# Mutating an antibody Fv against a DUF739 family protein

The target is a DUF739 family protein from Catenibacterium sp.: MNEEISFDYSSLRGKIIEQFGTIKNFSEKWGHSYNTVSRKLNNKVSFSLQDIKETSKLLNIEPDEVPKYFFNLKVYKNKL

The starting Fv, with VH and VL each numbered sequentially: VH: QVQLVQSGAEVKKPGESVKVSCKASGYTFTDYSIHWVRQAPGQGLEWMGWINPRNGNTQYNEKFKGRVTITADKSTSTAYMELSSLRSEDTAVYYCARFGENDAYWGQGTTVTVSS VL: DIQMTQSPSSLSASVGDRVTITCKASQNIDDNLAWYQQKPGKAPKLLISSASRLQSGVPSRFSGSGSGTDFTLTISSLQPEDFATYFCQQYEDFPMTFGQGTKVEIK

Backbone model:
Amino acid sequence: MNEEISFDYSSLRGKIIEQFGTIKNFSEKWGHSYNTVSRKLNNKVSFSLQDIKETSKLLNIEPDEVPKYFFNLKVYKNKL
Amino acid sequence: QVQLVQSGAEVKKPGESVKVSCKASGYTFTDYSIHWVRQAPGQGLEWMGWINPRNGNTQYNEKFKGRVTITADKSTSTAYMELSSLRSEDTAVYYCARFGENDAYWGQGTTVTVSS
Amino acid sequence: DIQMTQSPSSLSASVGDRVTITCKASQNIDDNLAWYQQKPGKAPKLLISSASRLQSGVPSRFSGSGSGTDFTLTISSLQPEDFATYFCQQYEDFPMTFGQGTKVEIK
Repeated sequence: MNEEISFDYSSLRGKIIEQFGTIKNFSEKWGHSYNTVSRKLNNKVSFSLQDIKETSKLLNIEPDEVPKYFFNLKVYKNKL
Repeated sequence: QVQLVQSGAEVKKPGESVKVSCKASGYTFTDYSIHWVRQAPGQGLEWMGWINPRNGNTQYNEKFKGRVTITADKSTSTAYMELSSLRSEDTAVYYCARFGENDAYWGQGTTVTVSS
Repeated sequence: DIQMTQSPSSLSASVGDRVTITCKASQNIDDNLAWYQQKPGKAPKLLISSASRLQSGVPSRFSGSGSGTDFTLTISSLQPEDFATYFCQQYEDFPMTFGQGTKVEIK
């Protein structure tokens, strides 16, 4: 019910769709299951530093763009 | 501003091939895949395949496997779709498209008519 | 292949009507669903991505909902410019597939 602070992966997801057509195709090219990649994009499992390195190479993300794609803080209001 | 400009209408006979071009402008060509979709008269949309222009990776709808070839020329920012062994049921409008979740851009369409 | 089934295939409506179009996927596609509008002689126009994300420049009377297999496009108050054909598209897996379309006509 209450959401803690998490990352907004909408830009990363968008870049995946733009370049690979589907998240499933991207997952195959990265070498991970669709379920694993989907869970990372939905804040169920974090992206490791190695994950960020590998996906940035696949998507041609420059080092100065990494914060936009992986560290875009998502803010939620808690209701009590 | 993003544009996809396709080559002009084609009239073909059965058994011939057609090659449709799609010139992209207004963005970095290698950052986006190009998809090909056709629409027969009075029919729905049918995905034919796609290309990633950065690495040349493609996939095709199995319905067209063996007849469709999709290529891209990075130096001219142009994608191509070639359909071989044409049949009358290949008569359609052929679109190139740049799909995305923030926007989508479609070429103006290329009418291909296959008649004897 | 993931089949997309739209209903209805056509409908007649008046300006101001609330219009609902449904799209059903043959298997789970999460929220990998787009809605397009197409007018005669024109390429499709993206209205909604990710099942519910309204595109920039698209009027707020358009909305999308659903996830998994069942999806809905709603036009809350139909306007004269909304008479068109509407398609859903799944982008969960290749081949990408479209619904057969719903033609919205003047009553």

All structures and binding effects here are computed, not measured, and they may be mistaken.

1. The mutant bearing VH E101Y is predicted to underperform the template, which is the best design so far and at this point the starting Fv. In CDR-H3, E101 forms a salt bridge with target R13 and lies against I17. The tyrosine rests on target S10, R13 and G14, giving up both the charge pair and I17. VL D31 and N32 also lose their polar bonds to R13, so the cost probably reflects a wider disturbance around that arginine.

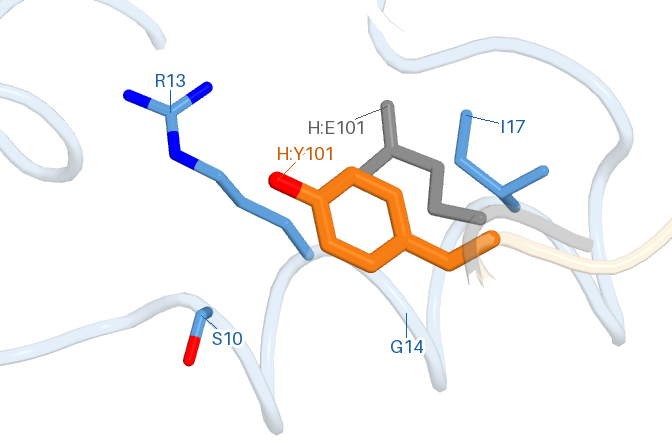
VH E101Y beside target S10, R13, G14 and I17, with the old side chain in gray, the new one in orange and the target's residues in blue. Each close-up shows one of several predicted models, with close polar atoms joined by dashes; only those that persist from model to model count as bonds in the text.

2. The model suggests that VL Y91I leaves affinity for the target far lower than before. Both tyrosine and isoleucine touch target I17 from this CDR-L3 position, but with isoleucine VH E101 loses its contact with I17 and its salt bridge to R13. A new contact between VH W50 and target Q19 does not make up for it. The aromatic ring may support the neighbouring CDR-H3 in a way that a shorter, branched side chain cannot.

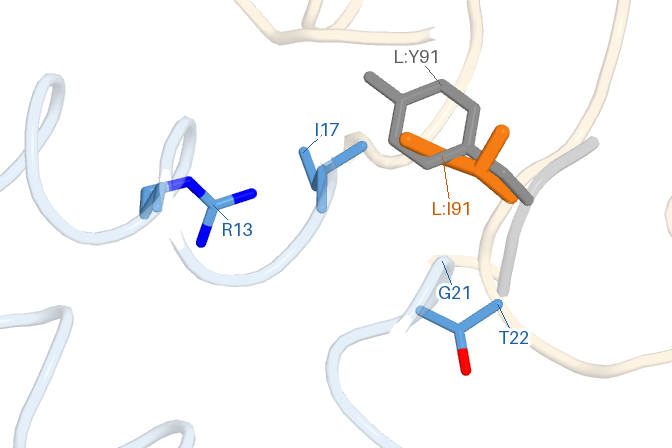
VL Y91I with target R13, I17, G21 and T22.

3. VH E101D appears detrimental to predicted binding. Aspartate keeps the salt bridge with target R13 but, being one methylene shorter, no longer reaches I17. The mutant falls behind even though VL S50 gains a hydrogen bond to R13 and VL D30 settles against target Y34. Charge alone is evidently not enough here, and I suspect the length of glutamate lets it serve R13 and I17 together.

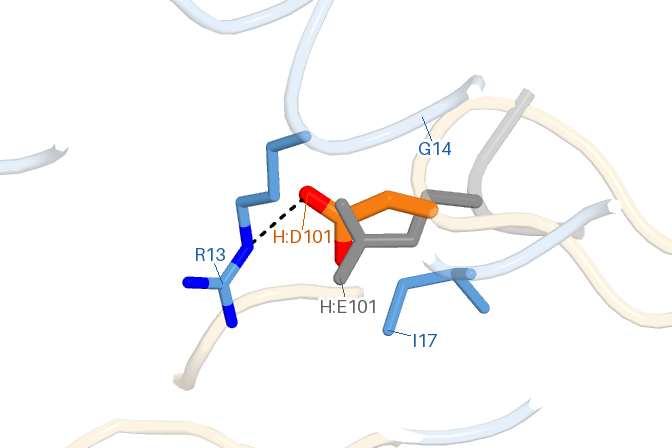
VH E101D with target R13, G14 and I17.

4. When VH N102H is introduced into the template, modelled binding improves. The asparagine, in CDR-H3, has no persistent contact with the target, whereas the histidine grazes target S10, S11, G14 and E18. The larger ring may fill a little space along this helix, although such light contacts are a thin explanation for the gain. H102 becomes part of the template.

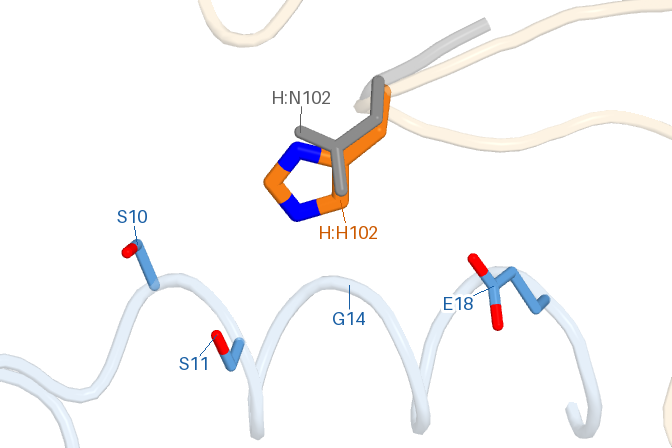
VH N102H with target S10, S11, G14 and E18.

5. The computed affinity of the VH E101Y mutant, set against the template that now carries H102, comes out far behind. This time the tyrosine reaches target I17 as well as S10, R13 and G14, but it cannot replace the salt bridge. VL D31 and N32 again lose their bonds to R13, and VH R54 loses its hydrogen bond to target Q19. Broader contact seems a poor exchange for a carboxylate next to this arginine.

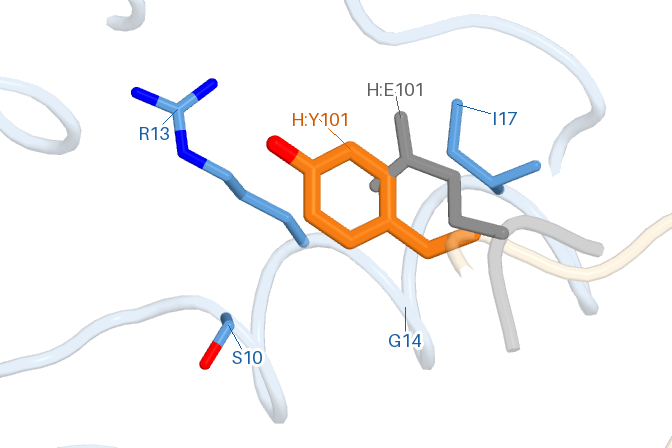
VH E101Y in the H102 background, with target S10, R13, G14 and I17.

6. As far as predicted binding goes, VH S33N is strongly detrimental. S33, in CDR-H1, holds the backbone of target E18 through both its own backbone and its hydroxyl. Asparagine loses these hydrogen bonds and bonds to the backbone of Q19 instead, while VH R54 lets go of Q19. New contacts from VH H102 to target S10 and from VH W50 to Q19 do not compensate. This close approach to the end of a target helix probably needs a small side chain.

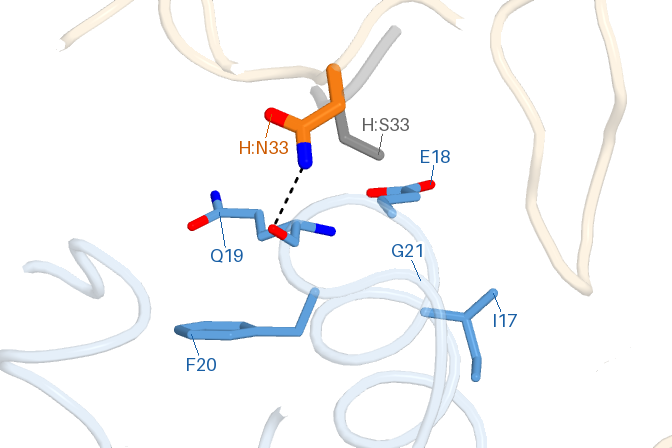
VH S33N with target I17, E18, Q19, F20 and G21.

7. The mutant bearing VH Q59H is predicted to perform like the template. The glutamine, in CDR-H2, only brushes target N25, and the histidine makes no lasting contact at all. Nothing else in the interface changes appreciably, which suggests that this peripheral contact is worth little. The template keeps Q59.

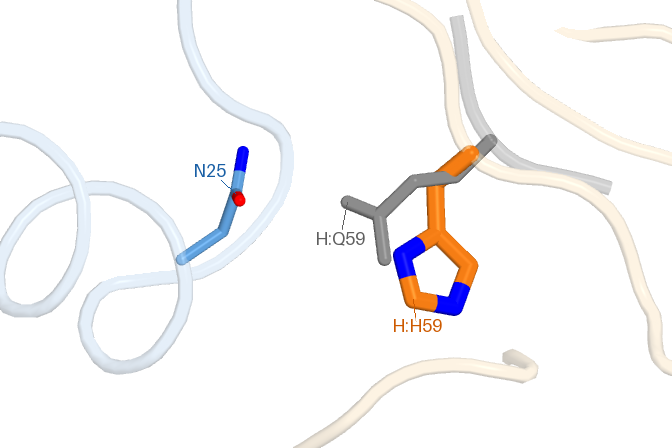
VH Q59H with target N25.

8. The model suggests that VL N32Y leaves affinity higher than before. The asparagine, in CDR-L1, hydrogen-bonds to target R13 and Y34. Tyrosine trades those bonds for packing against R13, I17, I23 and Y34, a largely nonpolar patch that should suit an aromatic ring. Nearby, VL E92 loses its hydrogen bond to Y34 but gains a backbone bond with target K24, and VL M96 picks up T22. Better burial of the patch is the likely benefit, and Y32 joins the template.

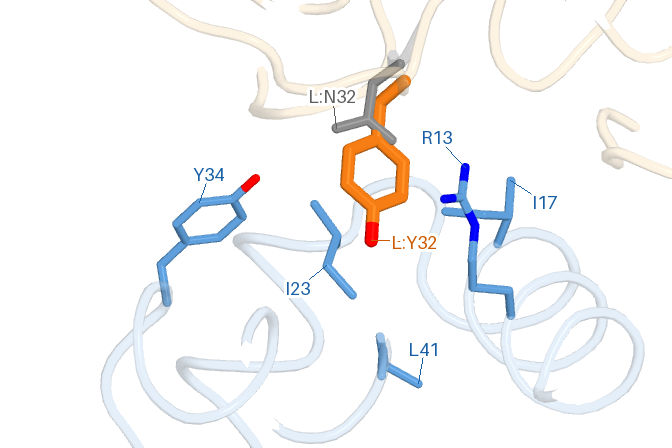
VL N32Y with target R13, I17, I23, Y34 and L41.

9. VH E101Y, made on the template with VH H102 and VL Y32, appears highly detrimental to modelled binding. The new ring contacts target S10, R13 and I17, but the salt bridges to R13 from both this position and VL D31 disappear. VL Y32 switches from packing against R13 to hydrogen-bonding with it, and VH Q59 gains a bond to target N25. Across three backgrounds, the recurring loss of both charge pairs is the likeliest reason tyrosine fares poorly.

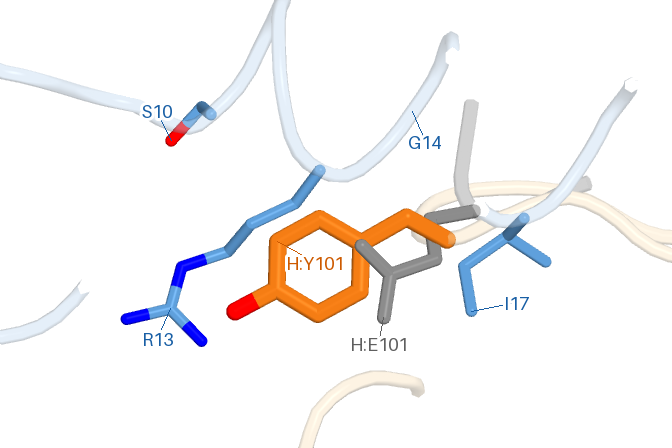
VH E101Y in the VH H102 and VL Y32 background, with target S10, R13, G14 and I17.

10. When VH D31N is introduced into the template, predicted binding holds steady. Aspartate and asparagine both sit at the rim of the interface in CDR-H1, just within reach of target Q19 and N60. Neither of those residues is charged, so it makes sense that swapping a carboxylate for an amide of the same size matters little. The mutation is not kept.

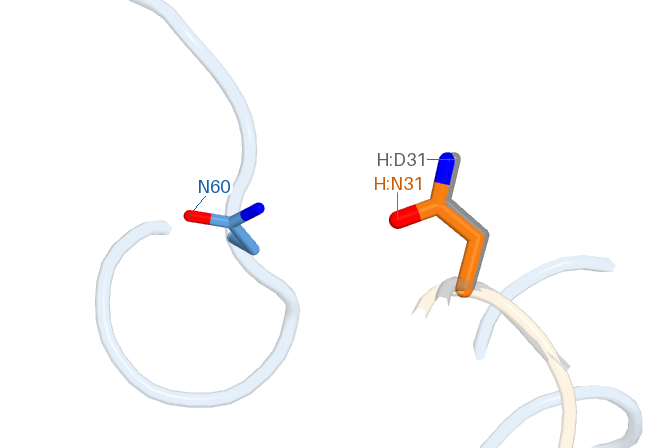
VH D31N with target N60.

11. The computed affinity of the VH H102N mutant, set against the template, comes out even. This reversion replaces the histidine's faint contacts with target S10, S11 and G14 by an equally faint one with E18. The earlier advantage of histidine is therefore not reproduced with VL Y32 present. It may depend on the background, or it may be less secure than it first looked. H102 stays in the template.

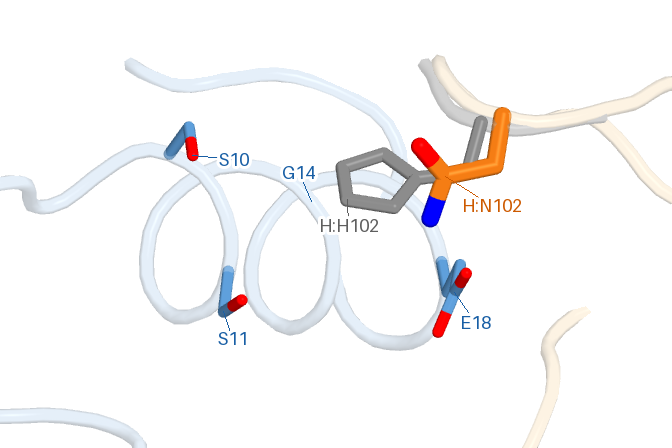
VH H102N with target S10, S11, G14 and E18.

12. As far as predicted binding goes, VL E92F is beneficial. In the template this CDR-L3 glutamate lies against target Y34 and shares a backbone hydrogen bond with K24, but its charge has no salt-bridge partner. Phenylalanine preserves that bond and spreads over I23, K24 and Y34, while VL D30 also closes against Y34. Extending the nonpolar cover begun by VL Y32 seems to outweigh a new proximity between VL D93 and the like-charged target E28. F92 is carried forward.

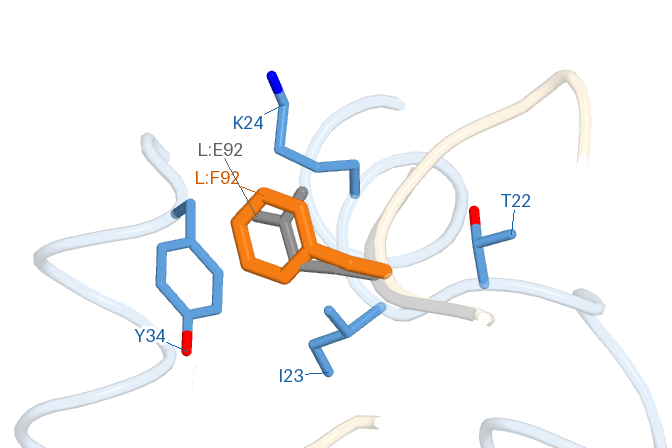
VL E92F with target T22, I23, K24 and Y34.

13. The mutant bearing VH F99R is expected to perform like the template. From this CDR-H3 position, phenylalanine and arginine alike make only marginal contact with target I17 and E18, and the arginine forms no salt bridge with E18. Elsewhere, VH H102 gains a hydrogen bond to the backbone of target S10, VL D31 loses its backbone bond to R13, and VL M96 leaves G21. These shifts apparently amount to little, and F99 is retained.

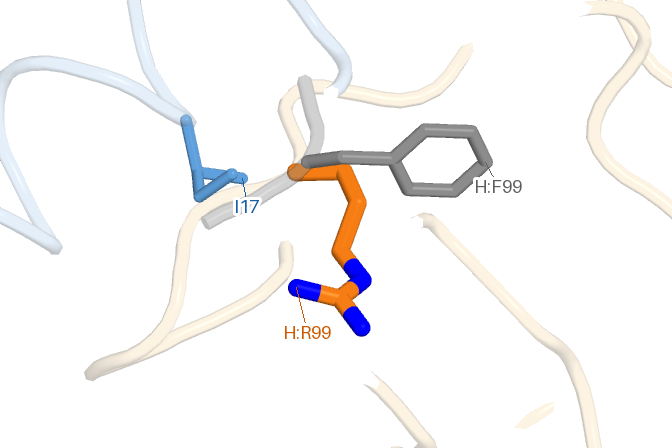
VH F99R with target I17.

14. The model suggests that VH Y32R leaves affinity where it was. The CDR-H1 tyrosine rests against target E18. Arginine keeps that contact and adds a salt bridge, and VH D103 is no longer close to the like charge of E18. One might expect a gain from this, and the contacts do not explain its absence, though an exposed salt bridge often barely repays the cost of shedding water. The template keeps the tyrosine.

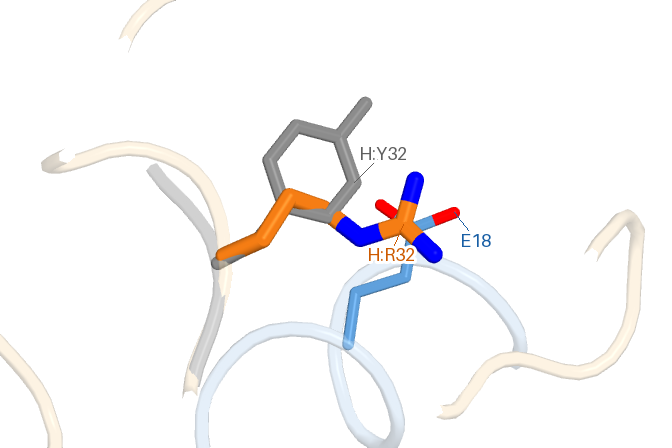
VH Y32R with target E18.

15. VL D31Y appears severely detrimental to predicted binding. The CDR-L1 aspartate engages target R13 through a salt bridge and a backbone hydrogen bond. Tyrosine still touches and hydrogen-bonds to R13, but it is neutral. VH E101 loses its own salt bridge to the arginine, and VL Y32 loses its packing there. This mirrors VH E101Y and suggests that the two acids hold R13 in position together, so that replacing either with tyrosine undoes the other.

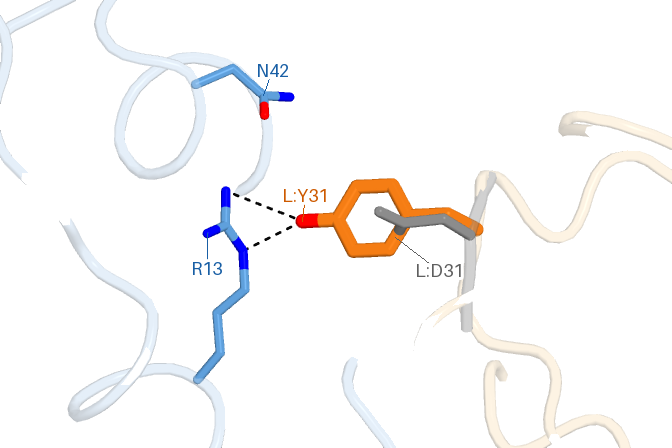
VL D31Y with target R13 and N42.

16. When VL D93R is introduced into the template, modelled binding is essentially unchanged. The CDR-L3 aspartate forms a salt bridge with target K24 but also sits near the negative charge of E28. Arginine removes both the attraction and the repulsion while still lying against K24, and VL F92 loses its packing against that lysine. The effects may roughly cancel, leaving this position with little preference for either charge. D93 stays.

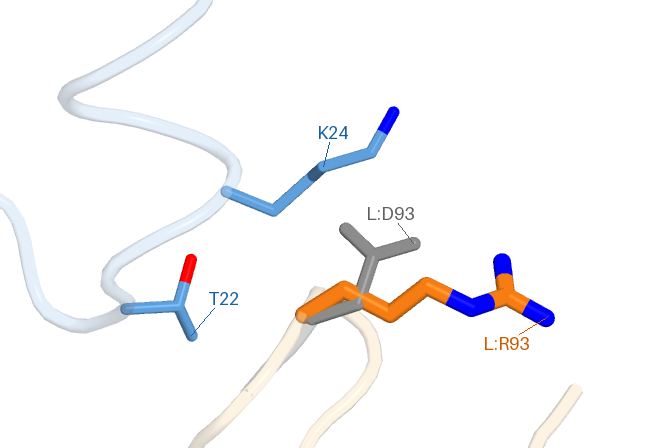
VL D93R with target T22 and K24.

17. The computed affinity of the VH F99L mutant, set against the template, comes out level. Leucine skims target I17 and E18 just as phenylalanine does, and the rest of the interface is undisturbed. With aromatic, aliphatic and basic side chains all faring alike, position 99 seems too far from the target to contribute much. The template is unchanged.

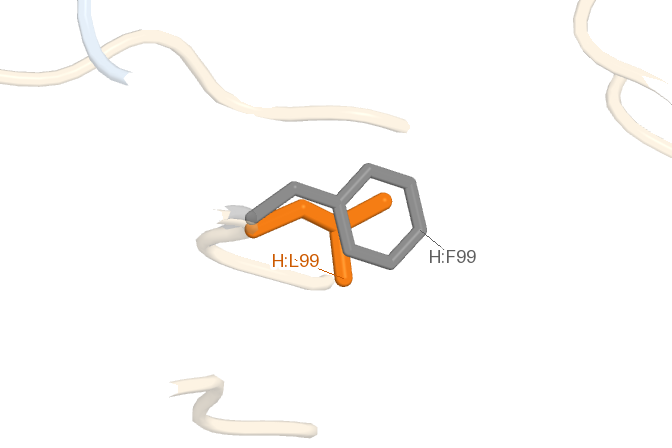
VH F99L, with no target residue close enough to be drawn.

The best design carries VH N102H, VL N32Y and VL E92F. It is predicted to bind far better than the starting Fv, and its interface is modelled with confidence.

Its sequence is: VH: QVQLVQSGAEVKKPGESVKVSCKASGYTFTDYSIHWVRQAPGQGLEWMGWINPRNGNTQYNEKFKGRVTITADKSTSTAYMELSSLRSEDTAVYYCARFGEHDAYWGQGTTVTVSS VL: DIQMTQSPSSLSASVGDRVTITCKASQNIDDYLAWYQQKPGKAPKLLISSASRLQSGVPSRFSGSGSGTDFTLTISSLQPEDFATYFCQQYFDFPMTFGQGTKVEIK

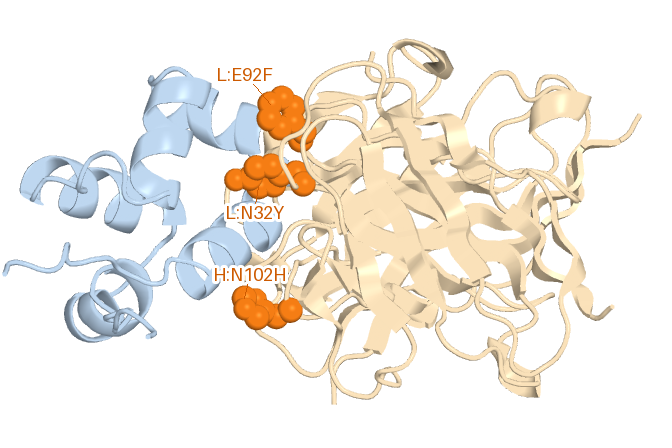
The final complex, with the target in pale blue, the binder in pale orange and the side chains that differ from the start as orange spheres.

The predictions favor a binder that meets target R13 with acids from both chains, VL D31 and VH E101, the latter long enough to reach I17 as well. They also favor aromatic rings at VL 32 and 92, covering the patch around target I17, I23 and Y34, and a tyrosine at VL 91 against I17. At VH 33 they prefer serine, whose small size allows close hydrogen bonding to the backbone of target E18.

Histidine at VH 102 is a less certain preference. VH 31, 32, 59 and 99 and VL 93 tolerate the substitutions tried, and neither an added salt bridge to target E18 nor the existing one to K24 shows a net predicted benefit. The changes to avoid are tyrosine in place of either acid at R13, a shorter acid at VH 101, isoleucine for the ring at VL 91, and the bulkier asparagine at VH 33.